Side-chain substitutions in a minibinder against a glutathione-dependent formaldehyde-activating enzyme domain protein

The binder covered a mixed surface of nonpolar and aromatic side chains, edged by polar loops, on a glutathione-dependent formaldehyde-activating enzyme domain-containing protein from Hypocreales. All structures and outcomes described here were computed, and none was measured.

Target sequence: MTTLKPKYKPFPMNLLSQPDNNLQTYTGNCHCGHIQFTVTISPPFPEHQVASCNCSICRRNGYLLIYPLRENVTITKGDGQEGQYRFNRRKATHKFCGRCGSSVFVDFNGQEAKDVIGVNVRLLNGVDLDDLALRFVDGASHPGEYRVD

Starting binder, 67 residues: QQQQKKKKKKLSAKELRALLRAYYQLYASYLASGWSDDDAAAKARADFRADPNVDDDLDFEFALFFQ

The predicted pose of the binder on its target:
Amino acid sequence: MTTLKPKYKPFPMNLLSQPDNNLQTYTGNCHCGHIQFTVTISPPFPEHQVASCNCSICRRNGYLLIYPLRENVTITKGDGQEGQYRFNRRKATHKFCGRCGSSVFVDFNGQEAKDVIGVNVRLLNGVDLDDLALRFVDGASHPGEYRVD
Amino acid sequence: QQQQKKKKKKLSAKELRALLRAYYQLYASYLASGWSDDDAAAKARADFRADPNVDDDLDFEFALFFQ
């Protein structure tokens, strides 16, 4: 007789959508301003945890990432005009400004982690980048997958 | 002796949201790093369990939300 093991499931997003009284909205933009957006999070910075990942793409793009619900991010200029990059046939799409090169979003394209979007905190206005609650993420620990030919 | 066998307390909705946000941040970060869904979920679970503030009882309660 085989005992069924629990499987991971997508995050129960109904719990994430519950009201939170400690909200803050920030504006963000790429360097040239071609892409502009707002993001609403709880709690505000500096308490809001920020992912600092050492993986190959994160270190190269300079990511400091938060993962708000997609409904809490509004692209106010340049929507659909982002440059796009995927690697290793993964679902995550890394979005950047094709004019100035700023790394802006990580989009999961309605698949894994479909209810969130990654936002690069370095693009946010009114945020002290030296006063963040960083959570270090060991994304580089995945064995042997990144290569340069 | 009996002090160490306290009744399990249900997590509040706020506490559950905080734990689920923390797990999801890790999971999404590993996906962004190019990991497969299964590997990202397993690693995020392991990182969550390694947090010194997460004991076995809390980890067990958290795992029940993924069934």

Helix 1 of the binder ran from target F11 and L16, past target Y67 and V137, toward target F108. Each step altered the reference, meaning the best design so far, which was initially the starting binder.

Step 1. L20W+Y30W left the binder's predicted hold on the target looser. Both positions lay in helix 1, L20 against target F11, P12 and L15, and Y30 against target V137, D138 and G139. The variant could not be placed reliably. Tryptophan may have been too bulky at either site, and both substitutions were dropped.

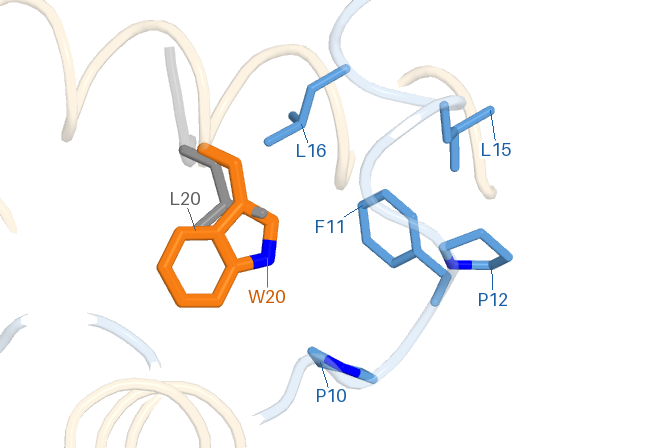
L20W beside target F11, P12 and L15, with the old side chain gray, the new one orange and target residues blue. Only one of the repeated predictions is pictured each time, with dashes for its possible hydrogen bonds; only those that persist from model to model count as bonds in the text.

Step 2. The A41M+Q67H variant was predicted to bind far less strongly. A41, in helix 2, had made no lasting contact, while the terminal Q67 had hydrogen-bonded through its backbone to target K9. No dependable binding arrangement emerged, and these sparse contacts did not explain why. The reference stood.

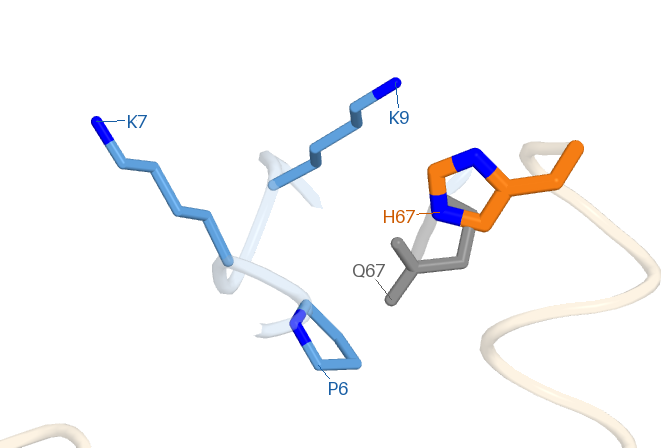
Q67H near target P6, K7 and K9, with the variant overlaid on the earlier pose.

Step 3. With A22H+Y30F, binding was predicted to improve. In helix 1, H22 kept the alanine's backbone hydrogen bond to target R135 and added side-chain packing and hydrogen bonding with it. F30 stayed against target V137 and G139 but lost the tyrosine's bond to the backbone of target D138, which therefore seemed dispensable. The pair became the new reference, although neither could be credited alone.

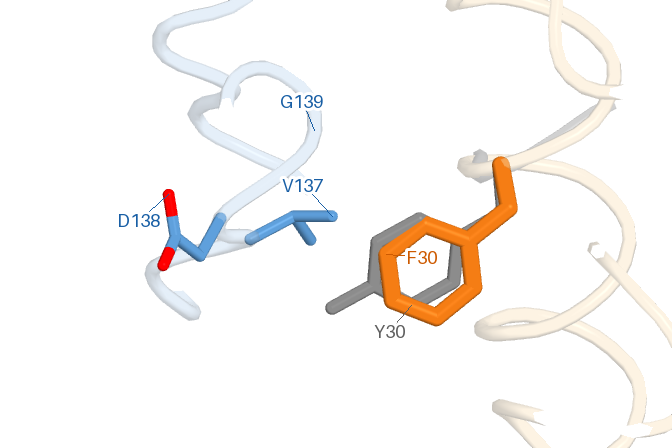
Y30F beside target V137, D138 and G139.

Step 4. For A28L+S29H, the prediction was reduced binding. In helix 1, L28 kept target F108 but exchanged Y67 for A113 and V116. H29 preserved the serine's contacts with target Y67 and V137 and added C53. The binder shifted, and its Y24 lost target V116. Enlarging two adjacent residues may have displaced the helix, and the pair was discarded.

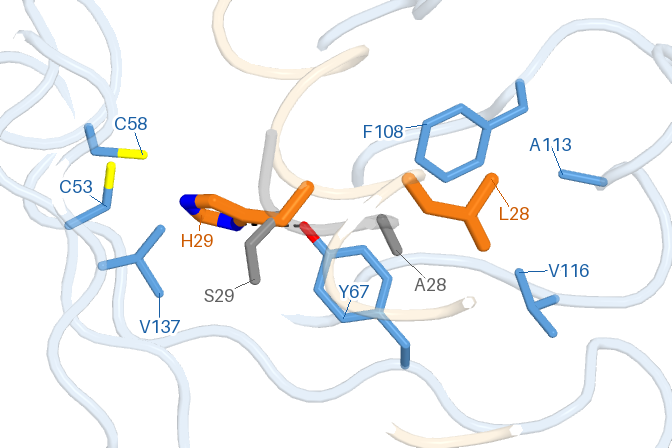
A28L+S29H among target C53, Y67, F108, A113, V116 and V137.

Step 5. In the L11F+R21F+D55N variant, the modelled hold was weaker. Loop positions 11 and 55 made no stable contact before or after. In helix 1, position 21 moved from target L16 to L69, a reasonable nonpolar partner for phenylalanine. The binder shifted, gaining a salt bridge from K14 to target D20 but losing the H22 hydrogen bond to target R135 and the A32 contact with target V106. The cause could not be isolated, and none was kept.

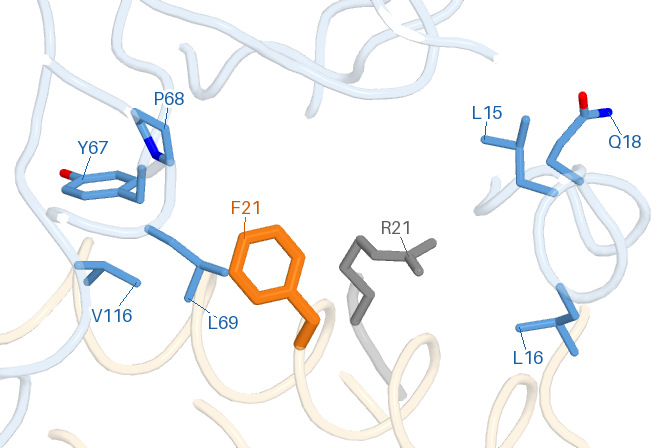
R21F near target L16, L69 and V116.

Step 6. L11F+S29H loosened the predicted hold. Binder F11 again found no partner, and H29 again reached target C53. Farther along, binder A32 lost target V106, and the backbone of G34 switched its hydrogen bond from target R90 to N88. Disturbance at this end of helix 1 may have outweighed the added packing. The reference was unchanged.

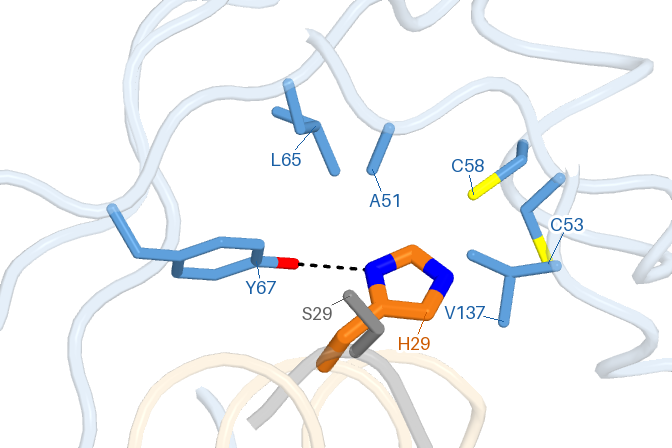
S29H among target A51, C53, Y67 and V137.

Step 7. The R21F+D47L variant was predicted to bind more strongly. F21 left target L16 for L69 and V116, and L47 in helix 2 reached target Y8, where the aspartate had made no lasting contact. Each exchanged a charge for a nonpolar group facing a nonpolar or aromatic partner, a plausible source of the gain. As the binder shifted, K14 paired with target D20 and E15 met target L16 and S17. Both substitutions were carried forward, although step 5 showed that F21 did not guarantee improvement.

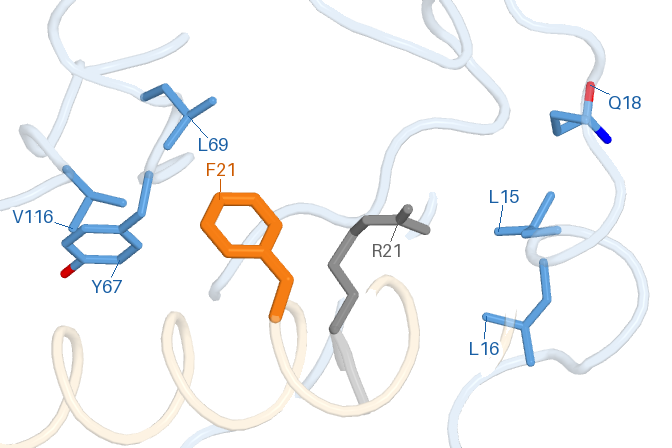
R21F with target L16, Y67, L69 and V116.

Step 8. With Q25A+S29H, binding was expected to be compromised. In helix 1, A25 still touched target Y67 but could not make the glutamine's hydrogen bond to its backbone. H29 bonded to that tyrosine and added target A51 and C53, yet the binder shifted and its E15 and L19 left target L16. The lost glutamine bond may have helped position the helix. The pair was rejected.

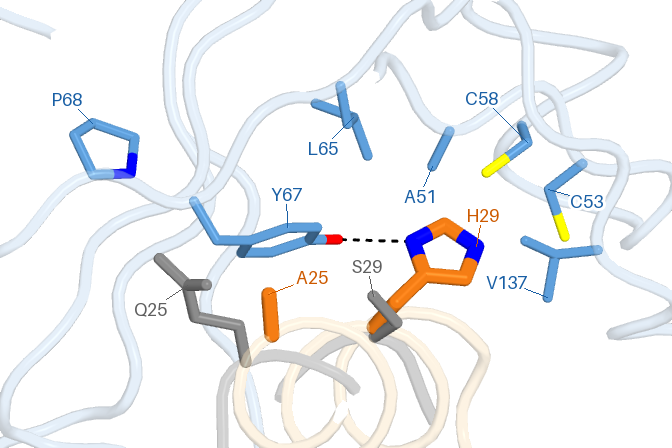
Q25A+S29H around target A51, C53, Y67 and V137.

Step 9. The prediction for L11F+Q25A was weaker binding. Binder L11 had only grazed target M13 and L16, and the phenylalanine made no persistent contact. A25 left target Y67 for V137 as the binder adopted a different pose. This again suggested a positioning role for Q25, and the reference was retained.

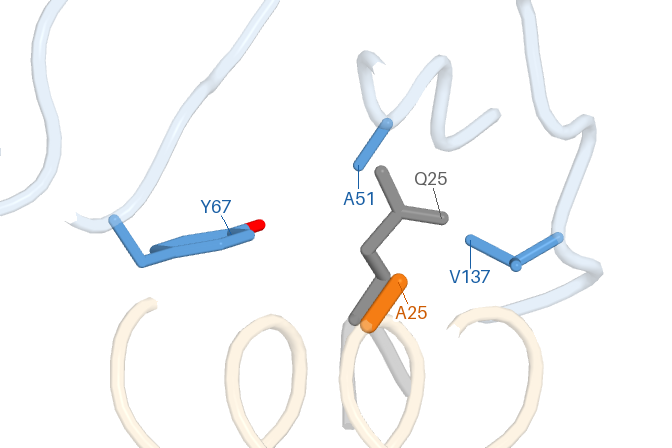
Q25A near target A51, Y67 and V137, with the old binder overlaid on the new pose.

Step 10. In the Q25L+G34Y variant, the computed hold was weaker. Leucine, similar to glutamine in size but unable to hydrogen-bond through its side chain, lost the target altogether. In the loop after helix 1, Y34 met target K91 and F108, replacing the glycine's backbone bond to target R90. The binder sat differently, perhaps because both polar anchors were gone, and neither substitution was adopted.

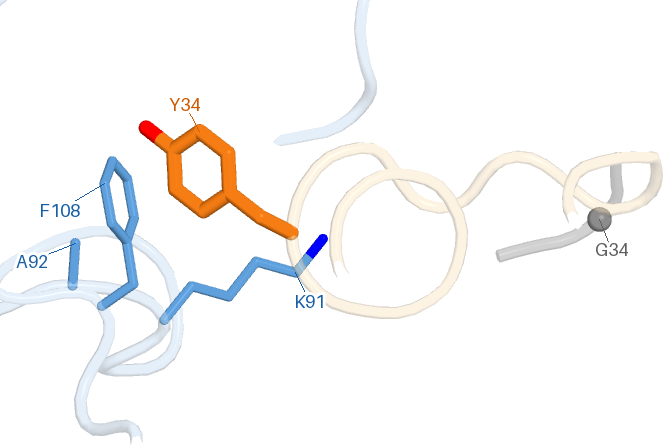
G34Y near target K91, A92 and F108, with the old binder overlaid on the new pose.

Step 11. Y23E+D37R left the predicted hold far looser. Y23, in helix 1, had no regular target partner. D37, in helix 2, lay against the like-charged target E112, so arginine might have seemed complementary, but no credible pose was found. The contacts did not account for this, though Y23 may have supported the binder's own fold. The reference stood.

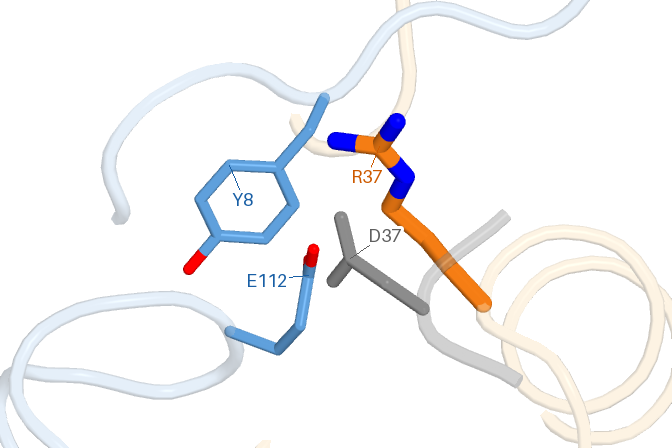
D37R with target Y8 and E112.

Step 12. The A32N+P52A variant was expected to bind much less strongly. A32, late in helix 1, had rested against target V106 and hydrogen-bonded through its backbone to target H94. The loop residue P52 had touched target P10. The variant's placement was uncertain. Asparagine may have crowded a close-fitting site, or losing proline may have loosened the loop. Both were discarded.

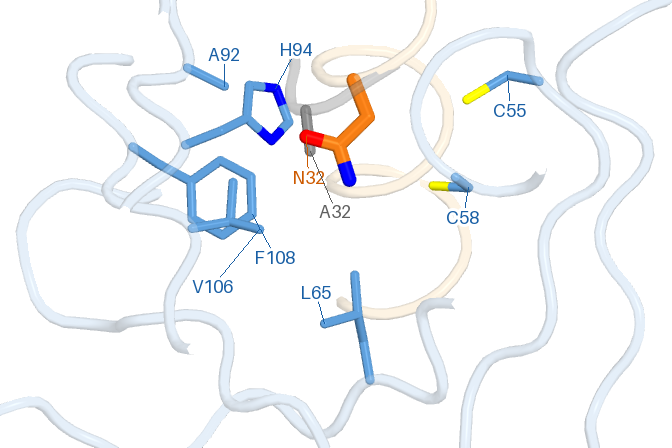
A32N among target H94, V106 and F108.

Step 13. With K14E+F21Y, predicted binding was severely compromised. In helix 1, E14 lost the lysine's salt bridge to target D20, as expected of a charge reversal. Y21 left target L69 and V116 for L16 and Q18 and bonded to the backbone of target Y67. The binder shifted, and its E15 and L19 lost target L16. The new hydrogen bond apparently could not offset these losses, so K14 and F21 remained.

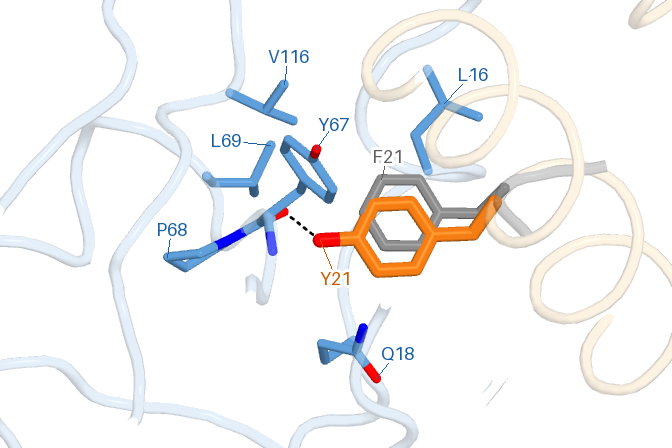
F21Y among target L16, Q18, Y67, L69 and V116, with the old binder overlaid on the new pose.

Step 14. For L31F+D51E, the prediction was sharply reduced binding. L31, in helix 1, had fitted against target F108, E112 and A113, and the loop residue D51 against target P10. No trustworthy complex was obtained. A rigid ring may have suited the leucine's site poorly, but the longer acid could also have contributed. Neither was kept.

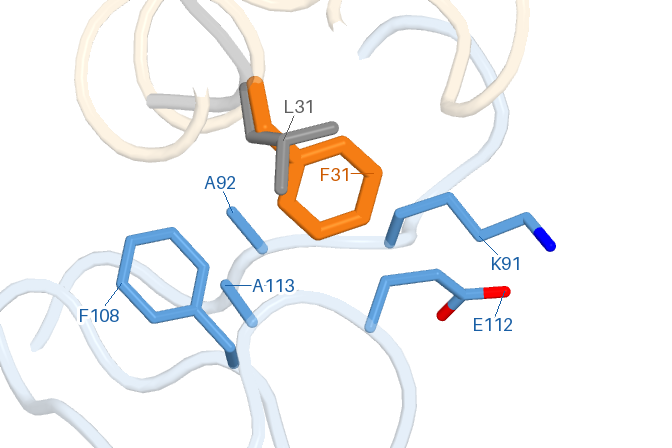
L31F beside target F108, E112 and A113.

Step 15. In the S29H+A41Y+F65Y variant, the modelled hold was stronger. H29 kept target Y67 and V137, added A51 and C53, and hydrogen-bonded to Y67, although binder F30 and S33 lost target G139. Positions 41 and 65, in helices 2 and 3, made no lasting target contact before or after. Since S29H had also appeared in three variants predicted to be weaker, its value seemed to depend on its companions, and the tyrosines may have acted within the binder. All three substitutions entered the reference.

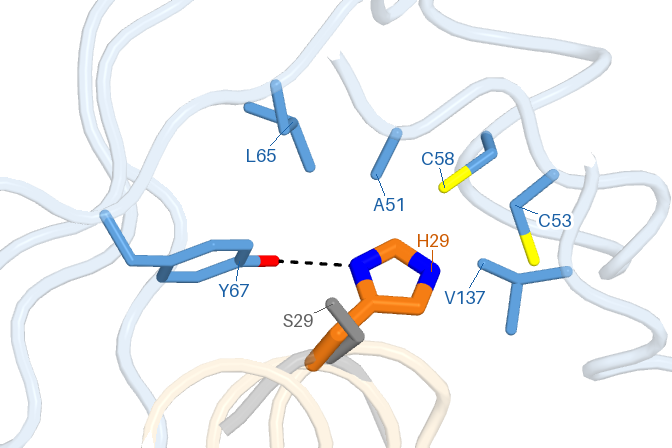
S29H with target A51, C53, Y67 and V137.

Step 16. E15S+A32Y left the predicted hold much looser. In helix 1, E15 had leaned on target L16, while A32 met target H94 and V106. The variant had no well-defined pose. As in step 12, position 32 may have lacked room for a larger side chain, although it was never changed alone. The pair was dropped.

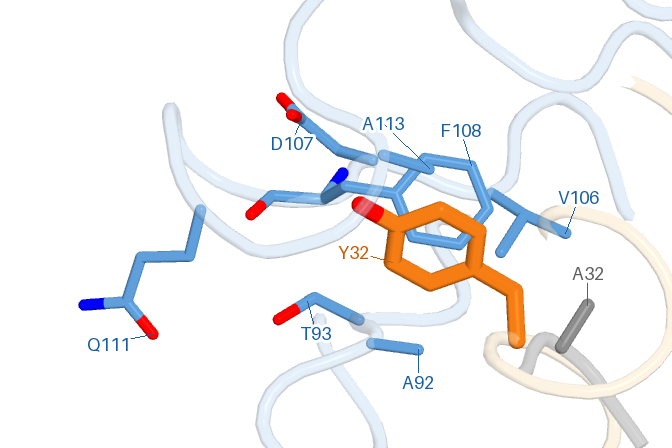
A32Y near target A92, V106 and F108, with the variant overlaid on the earlier pose.

Step 17. The S33R+D51H+P52S variant was predicted to bind far less strongly. S33, at the end of helix 1, had touched target C55. In the loop, D51 had brushed target P10 and F11, and P52 had rested on target P10. No reliable pose resulted. Crowding by arginine or a disturbed loop could each have been responsible, and the reference was retained.

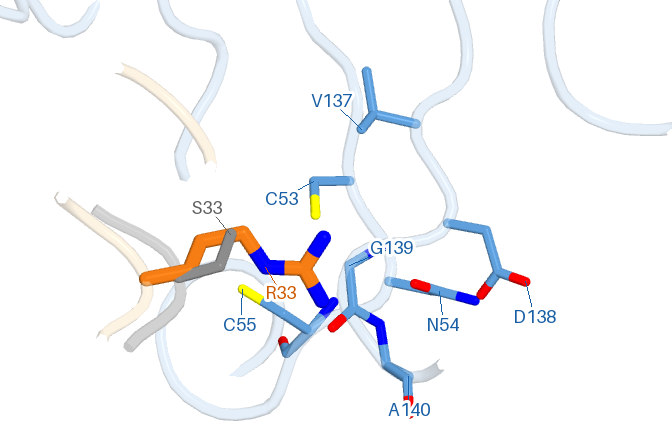
S33R near target C55, V137 and G139, with the variant overlaid on the earlier pose.

Step 18. With Y23I+F30M, binding was predicted to suffer greatly. In helix 1, position 23 exchanged a glancing contact with target F11 for packing against M13, and position 30 left target V137 for F11. Binder K14 lost target Q18 and D20, and E15 lost target L16. Removing the two rings may have changed how the helix was seated. Both substitutions were rejected.

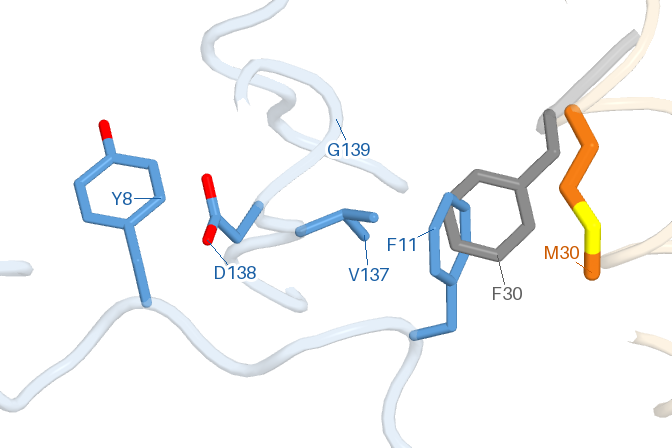
F30M with target Y8, F11 and V137.

The best design was that of step 15, carrying R21F+A22H+S29H+Y30F+A41Y+D47L+F65Y. It was predicted to bind far better than the starting binder, with a confidently modelled interface.

Final sequence: QQQQKKKKKKLSAKELRALLFHYYQLYAHFLASGWSDDDAYAKARALFRADPNVDDDLDFEFALYFQ

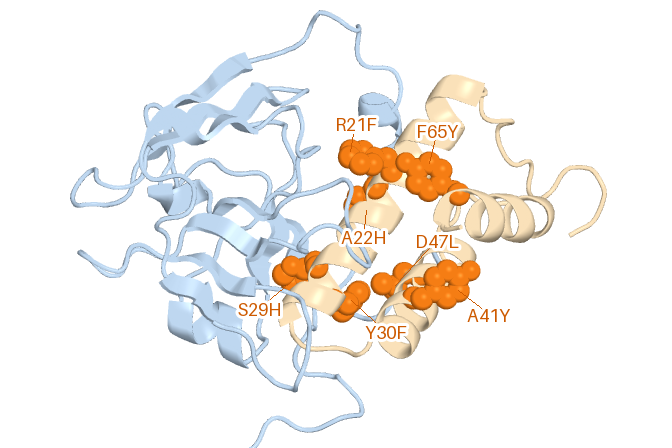
The final complex, with the target pale blue, the binder pale orange and side chains that differ from the start shown as orange spheres.

The predictions favored an interface carried by helix 1, although every substitution was judged in combination. Nonpolar side chains suited it at binder F21 against target L69 and V116, F30 against target V137, and L31 against target F108, with L47 of helix 2 against target Y8. Polar anchors came from binder K14 to target D20, Q25 to the backbone of target Y67, and the G34 backbone to target R90. Histidine suited position 22 beside target R135 and, in one combination, position 29 beside target Y67. Binder Y24, W35 and D39, never varied, added hydrogen bonds to the target's loops.

The predictions also favored keeping binder positions 28, 32 and 33 small and preserving Y23 and the D51–P52 loop. They disfavored combinations that reversed the charge at 14, removed the amide at 25, put phenylalanine at 11 or 31, or put tryptophan at 20 and 30.